How does a binder grip an exposed stretch of β-sheet, where greasy side chains lie among acids and small polar groups? Burying nonpolar surface pays, but every polar group stripped of water needs a new partner. Our target is a cupin domain-containing protein from Myxococcia, and our binder is a nanobody. All structures and binding effects here are computed, and none is measured.

Target sequence: MADGGSDKPGESRGALGPIATKVLYEDERVRIWDQLIEPGETTGPHHHALPYALVTVEGAPLDVIPVEGFPMMHGSETLSVDLPDRTASVLEAGSYEDARNTGDRPYRAILVEFKQAAQADA

Starting nanobody: EVQLVESGGGLVQAGGSLRLSCAASGSNIGLYTLRWYRQAPGKQRELVASITVSDIKLYVDSVKGRFTISRDNAENTLYLQMNSLKPEDTAVYYCWDKRPGGSDEGYWGQGTQVTVSS

This is the structural model for those sequences.
Amino acid sequence: MADGGSDKPGESRGALGPIATKVLYEDERVRIWDQLIEPGETTGPHHHALPYALVTVEGAPLDVIPVEGFPMMHGSETLSVDLPDRTASVLEAGSYEDARNTGDRPYRAILVEFKQAAQADA
Amino acid sequence: EVQLVESGGGLVQAGGSLRLSCAASGSNIGLYTLRWYRQAPGKQRELVASITVSDIKLYVDSVKGRFTISRDNAENTLYLQMNSLKPEDTAVYYCWDKRPGGSDEGYWGQGTQVTVSS
């Protein structure tokens, strides 16, 4: 984990960030993320451009917060979700969201993004 | 042949409770995401609560802590328990089933009216 002296530019101006905390593995078929959200912290606004599996290792209540500035296809209200330990879901691409841990313990998950399957070579 | 029939609506005083039911036929509700929506006069239909196949439950902030979504797979029925009702909860409530093969957006019930008087 090298963090040099030059960090991210100011992302508070509506810039979208990564969907999770750290890429663990990536090839042409998948990208696998570690996600840690400490109590009271957020992921930051992000966009799920790929379908993905969400595997919750240590669950927490989360608020899922709409990202301002997008078409009214999303509701304007924050959604509350309670994610249990050791569960899994597969989710569609397309969501713009932020997520905040409203619980008292760290939320830990693995996200597996599915890239387009390689076409068969003739 | 998929049918969703809501019931349990009615007139109730502010602070009261109602339980809405959505009985499904022609579909196994345990296989799909299920939702409650509501539509107040002059407003667009809006999400209220959602429950996934994995039993992950989501609520809009305006109902969090007051409403509970649940289902009974043996009775093939979706529920919405509504406590601490407020006049702004007045709306027609609809259940929705994400089952493929319906309209492009799944299957809708006919709705049940909830009216909360002050």

Numbering runs sequentially along each chain, not by an antibody scheme. Mutations are always in the binder, and each design is built on and compared with the best design so far. We begin without a reliable model of how the two chains meet.

Problem. I56, in the binder's CDR2 loop, has no contacts we can trust. Is the I56S variant likely to gain or lose affinity?

Solution. It is likely to lose affinity. Serine gives up nonpolar surface, but with neither design reliably placed, no contact explains the result.

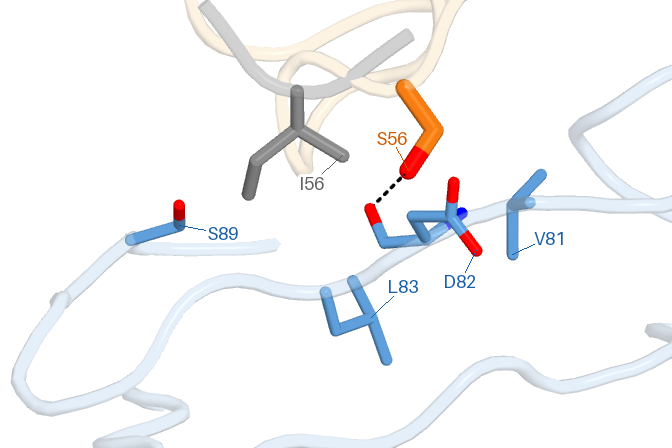
I56S near target V81, D82, L83 and S89, with the old side chain gray, the new one orange and target residues blue. Each close-up shows one of several predicted models, with close polar atoms joined by dashes; the text counts only contacts that most of the models share.

Problem. S54 and Y59, also in CDR2, have no known partners. Would you expect S54H/Y59N to keep, gain or lose binding?

Solution. It is predicted to lose binding. The placement stays uncertain, and we cannot separate the two mutations.

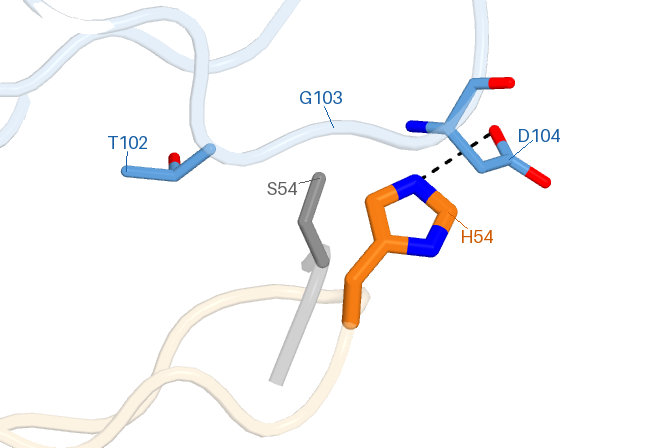
S54H near target T102, G103 and D104, with the old binder laid onto the new pose.

Problem. How would binding shift if I56R/Y59D put charges at two CDR2 positions with no established contacts?

Solution. It would likely weaken. Charges are costly to bury unpaired, though without a dependable pose that reason is a guess.

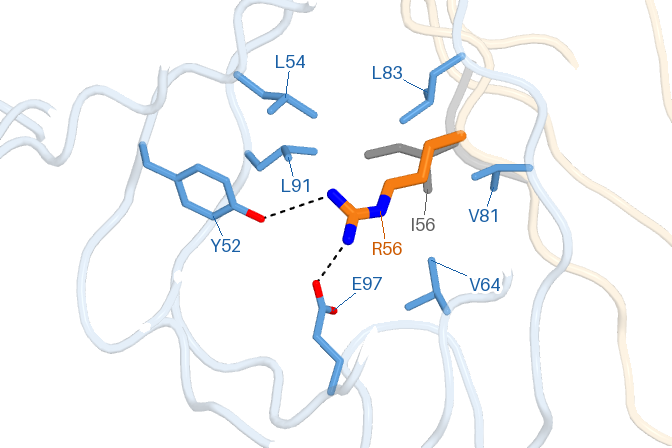
I56R near target V81, L83, L91 and E97, with the old binder laid onto the new pose.

Problem. S54V/L58W enlarges two CDR2 residues whose partners are unknown. Is affinity likely to rise or fall?

Solution. It is likely to fall. The added nonpolar bulk brings no convincing pose, so the cause stays open.

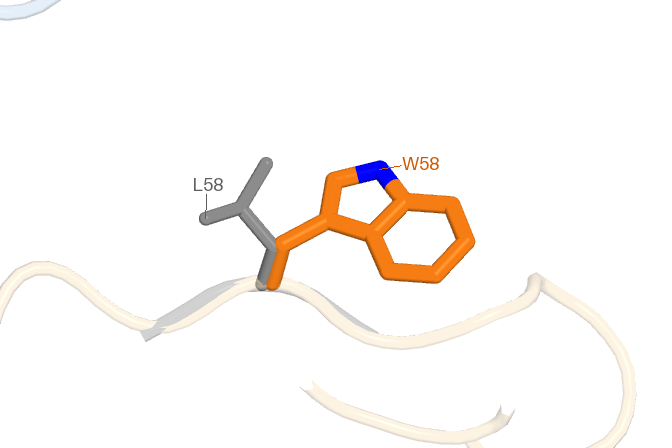
L58W, with the old binder laid onto the new pose and no target residue close enough to draw.

Problem. S54A/I56P/Y59D removes a hydroxyl, stiffens the backbone and adds an acid, all where contacts are undefined. Should binding hold, grow or decline?

Solution. It is expected to decline, and the model again offers no trustworthy interface. The starting sequence remains the best design so far.

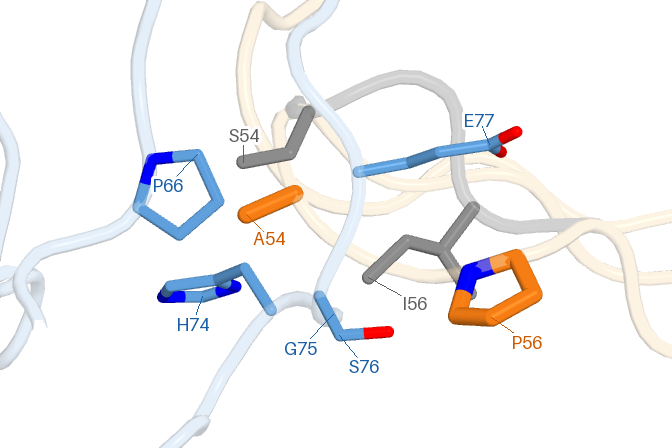
S54A and I56P near target P66, H74, G75, S76 and E77, with the old binder laid onto the new pose.

Problem. L58 still has no assigned partner. How would binding shift if the binder took on L58Y alone?

Solution. It would probably strengthen, and we carry L58Y forward. A credible pose appears, with Y58 resting against target L79 and V81. Binder S54 hydrogen-bonds to the backbone of target A88, and binder Y59 pairs backbone to backbone with target S80. The ring plausibly helps by covering a nonpolar patch on the strand.

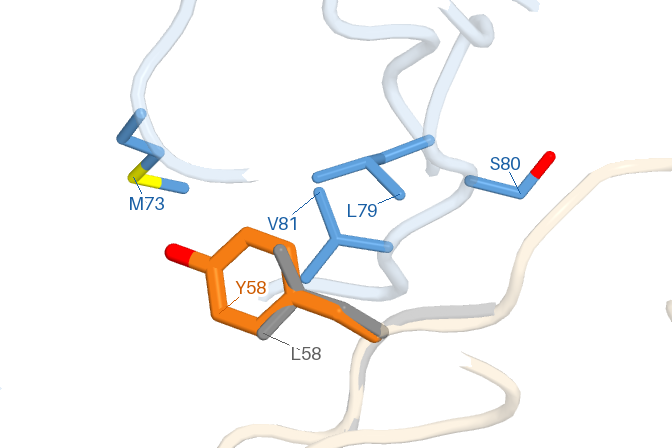
L58Y beside target M73, L79, S80 and V81.

Problem. S54N/Y58D/Y59K changes the residues that meet target A88, L79/V81 and S80, respectively. Is it likely to gain or lose affinity?

Solution. It is likely to lose a great deal, and the pose becomes unreliable. An aspartate facing leucine and valine is a natural suspect, but the other mutations may contribute.

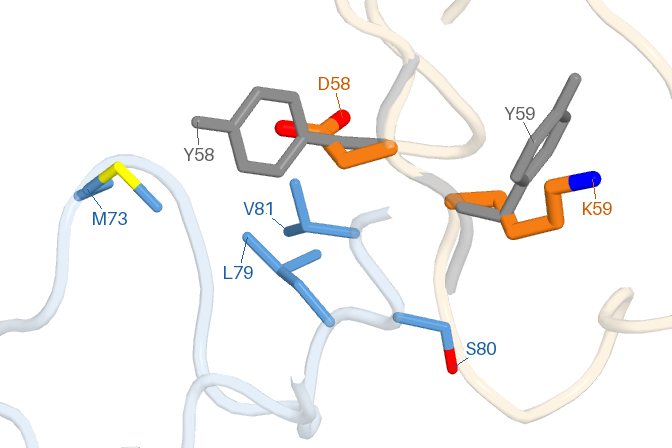
Y58D and Y59K beside target M73, L79, S80 and V81.

Problem. T52, in CDR2, only grazes target S89. Do you expect T52W to keep, gain or lose binding?

Solution. It is predicted to lose binding heavily, with no dependable pose left. Perhaps the large indole cannot be accommodated alongside the rest of this loop as it stands.

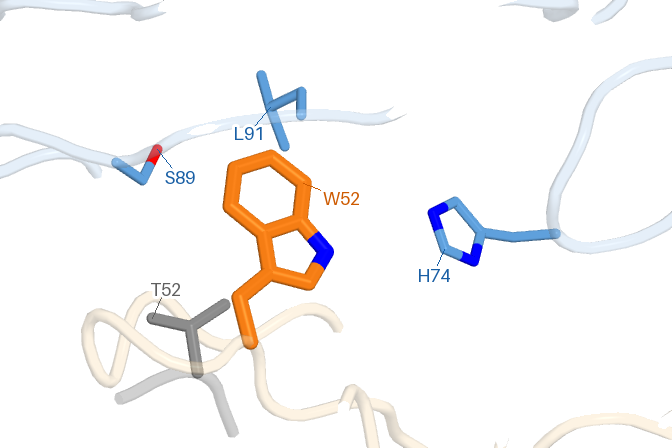
T52W beside target H74, S89 and L91.

Problem. Now pair that mutation, at the residue brushing target S89, with one at G101, a CDR3 residue lacking any lasting contact. How would binding shift with T52W/G101F?

Solution. It would likely weaken sharply. The binder again cannot be placed with confidence, so the phenylalanine offers no apparent rescue.

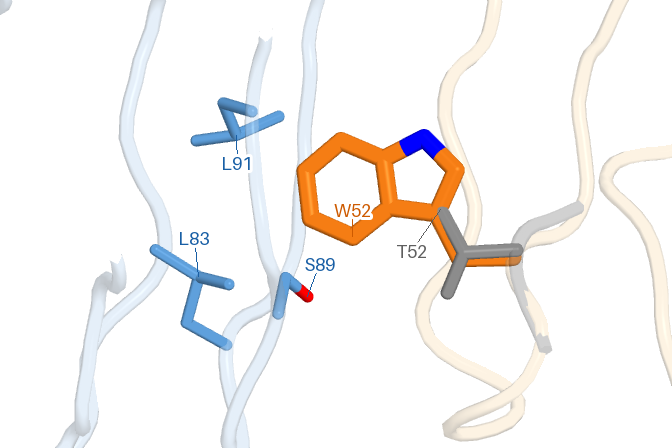
T52W near target L83, S89 and L91, with the variant laid onto the earlier design's pose.

Problem. Binder S54 bonds to the backbone of target A88, while binder K57 skims target S80, V81 and D82. Is S54A/K57P likely to gain or lose affinity?

Solution. A large loss is likely, and the pose turns uncertain. Alanine has no hydroxyl and proline no backbone NH. Either absence could matter beside a strand.

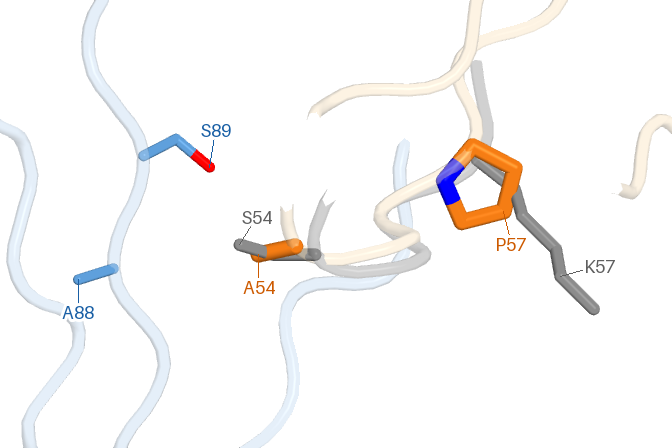
K57P and S54A, with target A88 and S89.

Problem. L31 and Y32, in CDR1, make no steady contact, while S54 has its bond to target A88. Will L31V/Y32R/S54R keep, gain or lose binding?

Solution. It is expected to lose much of its binding, with no reliable pose. Arginine may be too long for the serine's place, though the CDR1 mutations cloud that reading.

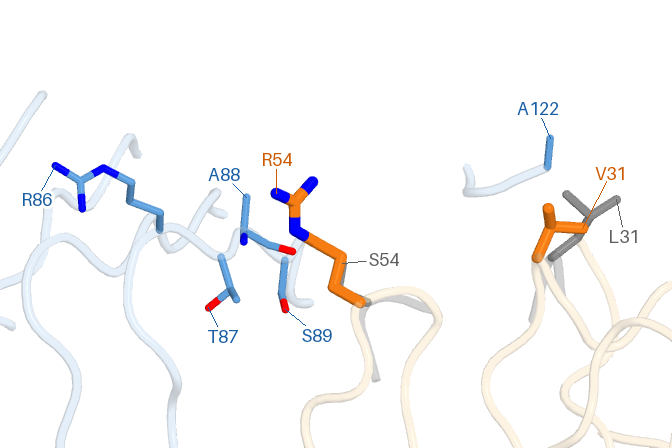
S54R and L31V, with target R86, T87, A88, S89 and A122 and the variant laid onto the earlier design's pose.

Problem. K57 lies only lightly against target S80, V81 and D82. How would binding shift with K57T?

Solution. It would probably weaken. T57 skims the same residues, and binder K98 gains a contact with target D121, so the contacts do not explain the loss. Removing a positive charge near an acidic surface might.

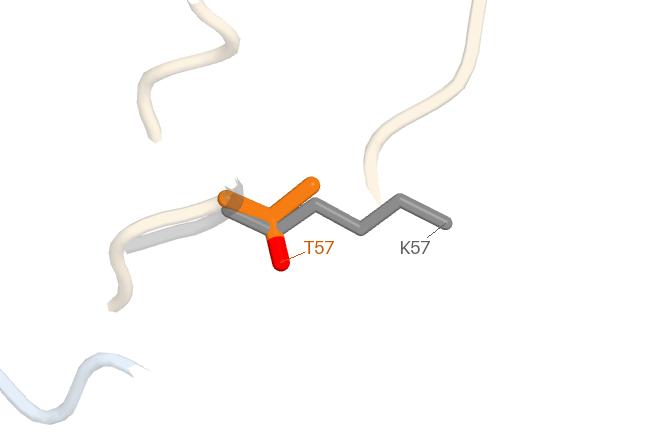
K57T, with no target residue close enough to draw.

Problem. L31F/S54A enlarges a CDR1 residue with no steady partner and trims the serine bonded to target A88. Is affinity likely to rise or fall?

Solution. It is likely to fall steeply, and the pose is no longer credible. The missing hydroxyl is a recurring suspect, but S54 has never been mutated alone.

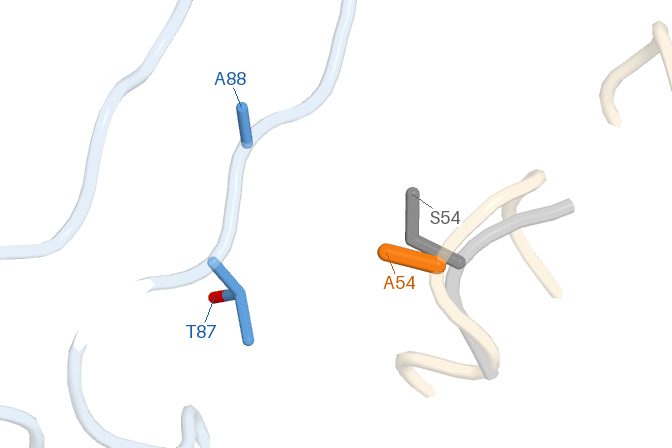
S54A beside target T87 and A88.

Problem. Y32 has no steady partner, K57 skims target S80 to D82, and Y58 covers target L79 and V81. Should Y32I/K57I/Y58R keep, gain or lose binding?

Solution. It is predicted to lose binding by a wide margin and has no trustworthy pose. As with aspartate, a charge at 58 may suit the nonpolar patch poorly, although it again comes with other mutations.

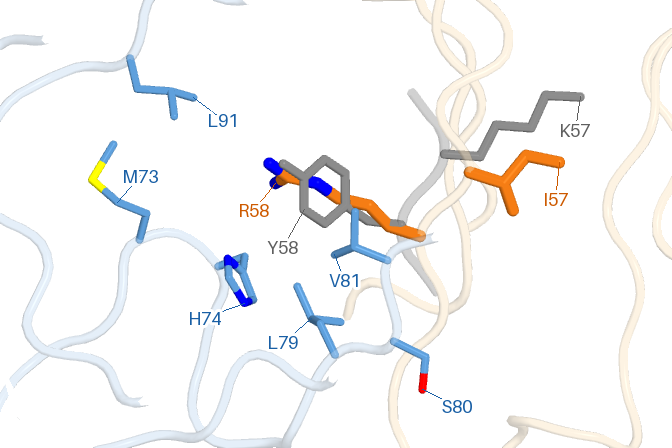
Y58R and K57I near target M73, H74, L79, S80, V81 and L91.

Problem. T52 grazes target S89, and Y58 lies on target L79 and V81. How would binding shift with T52W/Y58V?

Solution. It would probably strengthen greatly, and this becomes the best design so far. W52 lies against target S89 and L91, while V58 keeps the contacts with L79 and V81. Binder S54 trades its bond to target A88 for one to S89, and binder I56 meets target P84.

Recall that W52 fared badly alongside Y58. A reasonable inference is that two large rings cannot both settle on this surface, and valine leaves room for the indole. We have no design with Y58V alone to tell us its separate worth.

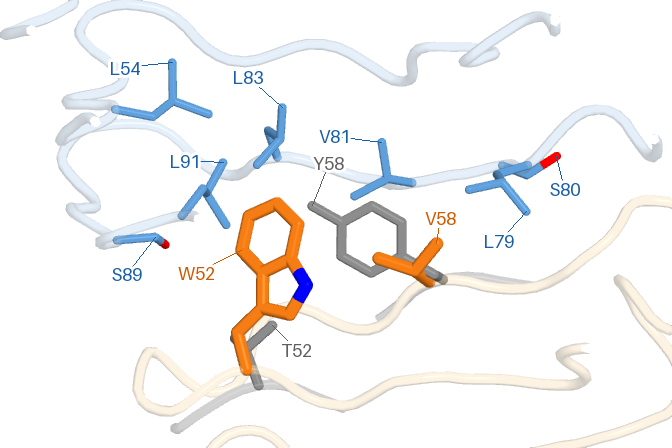
Y58V and T52W against target L54, L79, S80, V81, L83, S89 and L91.

Problem. W52 now covers target S89 and L91. Is the W52Q variant likely to gain or lose affinity?

Solution. It is likely to lose substantially. Q52 hydrogen-bonds to target S89 but leaves L91. Binder S54 exchanges its S89 bond for contact with target T87, binder I56 leaves target P84, and binder K57 gains a backbone bond with target D82. Binder D61 also moves away from the like charge of target D63. These polar gains apparently cannot replace the indole's broad nonpolar contact.

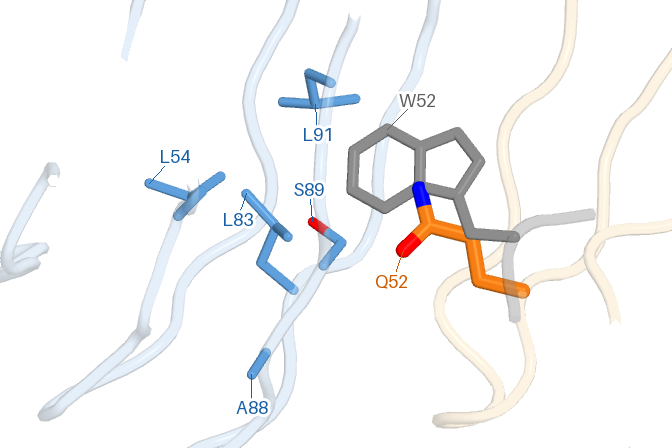
W52Q near target L54, L83, A88, S89 and L91.

Problem. W52 lies on target S89 and L91, K57 skims S80 to D82, and V58 meets L79 and V81. Will W52T/K57P/V58A keep, gain or lose binding?

Solution. It is expected to lose binding markedly. T52 merely brushes target S89, while P57 and A58 keep their predecessors' partners. Binder S54 returns from target S89 to the A88 backbone, and binder S62 loses its backbone bond to target E77. Smaller side chains probably bury too little, though the proline may share the blame.

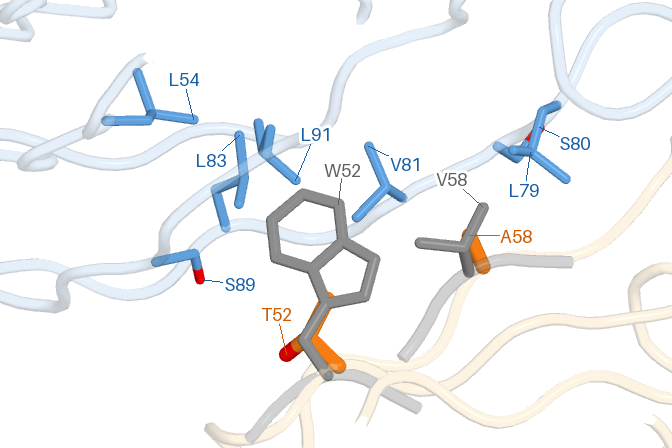
V58A and W52T near target L54, L79, S80, V81, L83, S89 and L91.

Problem. V58 sits against target L79 and V81. How would binding shift with V58T, which swaps a methyl for a hydroxyl?

Solution. It would likely weaken severely. T58 keeps V81 but loses L79, and binder S62 loses its hydrogen bonds to target E77. Since the shape hardly changes, polarity is the likely cause: the patch offers a hydroxyl little in return for shedding water.

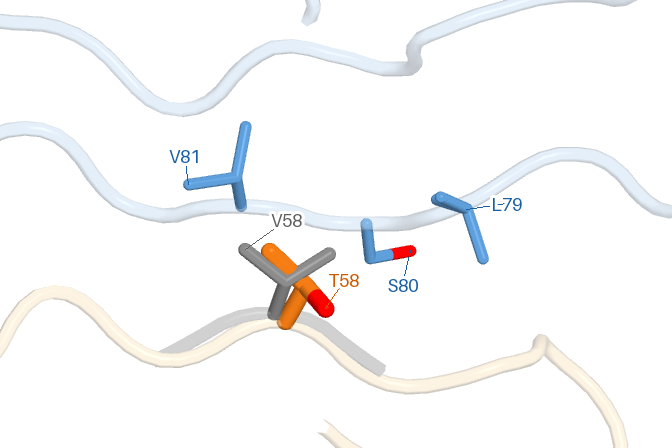
V58T beside target L79, S80 and V81.

Problem. T33 and L34 in CDR1, and G106 in CDR3, have no steady contact with the target. Is T33P/L34G/G106E likely to gain or lose affinity?

Solution. It is likely to gain, and we keep all three mutations. None of the new residues holds a contact either, but framework E46 of the binder now touches target G75. The effect may be indirect, through loop shape, and we cannot credit any one mutation.

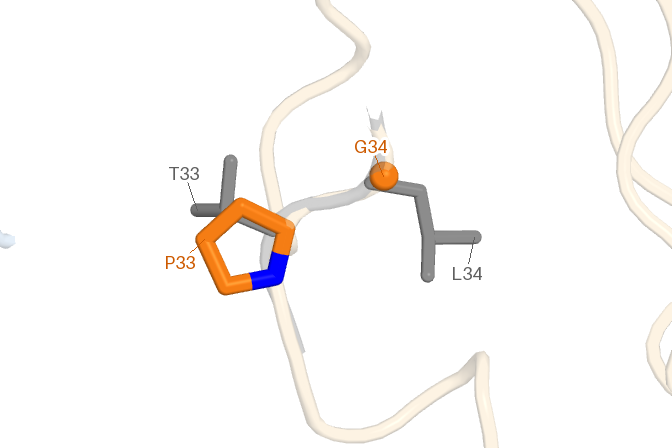
T33P and L34G, with no target residue close enough to draw.

That design is the best overall. It carries T33P/L34G/T52W/L58V/G106E relative to the start, is predicted to bind far better, and has a confidently modelled interface.

Final nanobody: EVQLVESGGGLVQAGGSLRLSCAASGSNIGLYPGRWYRQAPGKQRELVASIWVSDIKVYVDSVKGRFTISRDNAENTLYLQMNSLKPEDTAVYYCWDKRPGGSDEEYWGQGTQVTVSS

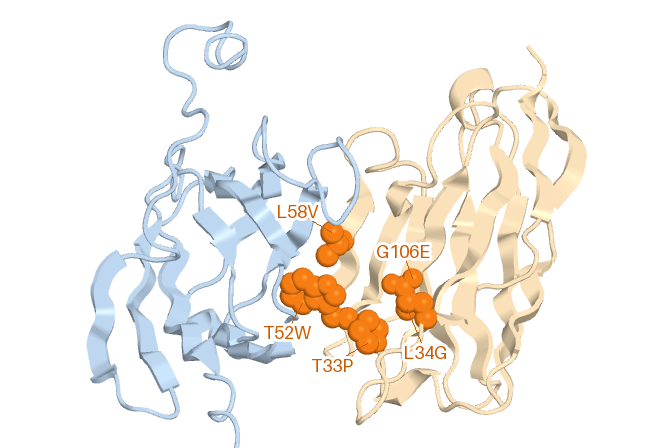
The final complex, with the target pale blue, the binder pale orange and side chains that differ from the start as orange spheres.

So what does this target want? The predictions favor nonpolar cover for its strands, supplied mainly by CDR2: a broad aromatic, W52, over target L83, S89 and L91, paired with a compact hydrophobe, V58, over target L79 and V81. Binder I56 extends that cover to target L83 and P84, and framework L47 and V60 also meet target L79.

Around this core, the models favor a small hydrogen-bonding residue at binder 54, facing target S89, and lysine over threonine at 57. The backbones of binder Y59 and D61 pair with target S80 and T78, binder S62 bonds to target E77, and binder R35 and K98 form salt bridges with target E92. Binder E46 and D61 remain close to the like charges of target E77 and D63, and no design tests mutating them.

The predictions argue against a polar side chain at 58, against shrinking W52 once V58 is present, and against large rings at both positions together. More tentatively, they discourage replacing S54 or putting proline at 57. Above all, they favor choosing 52 and 58 as a pair.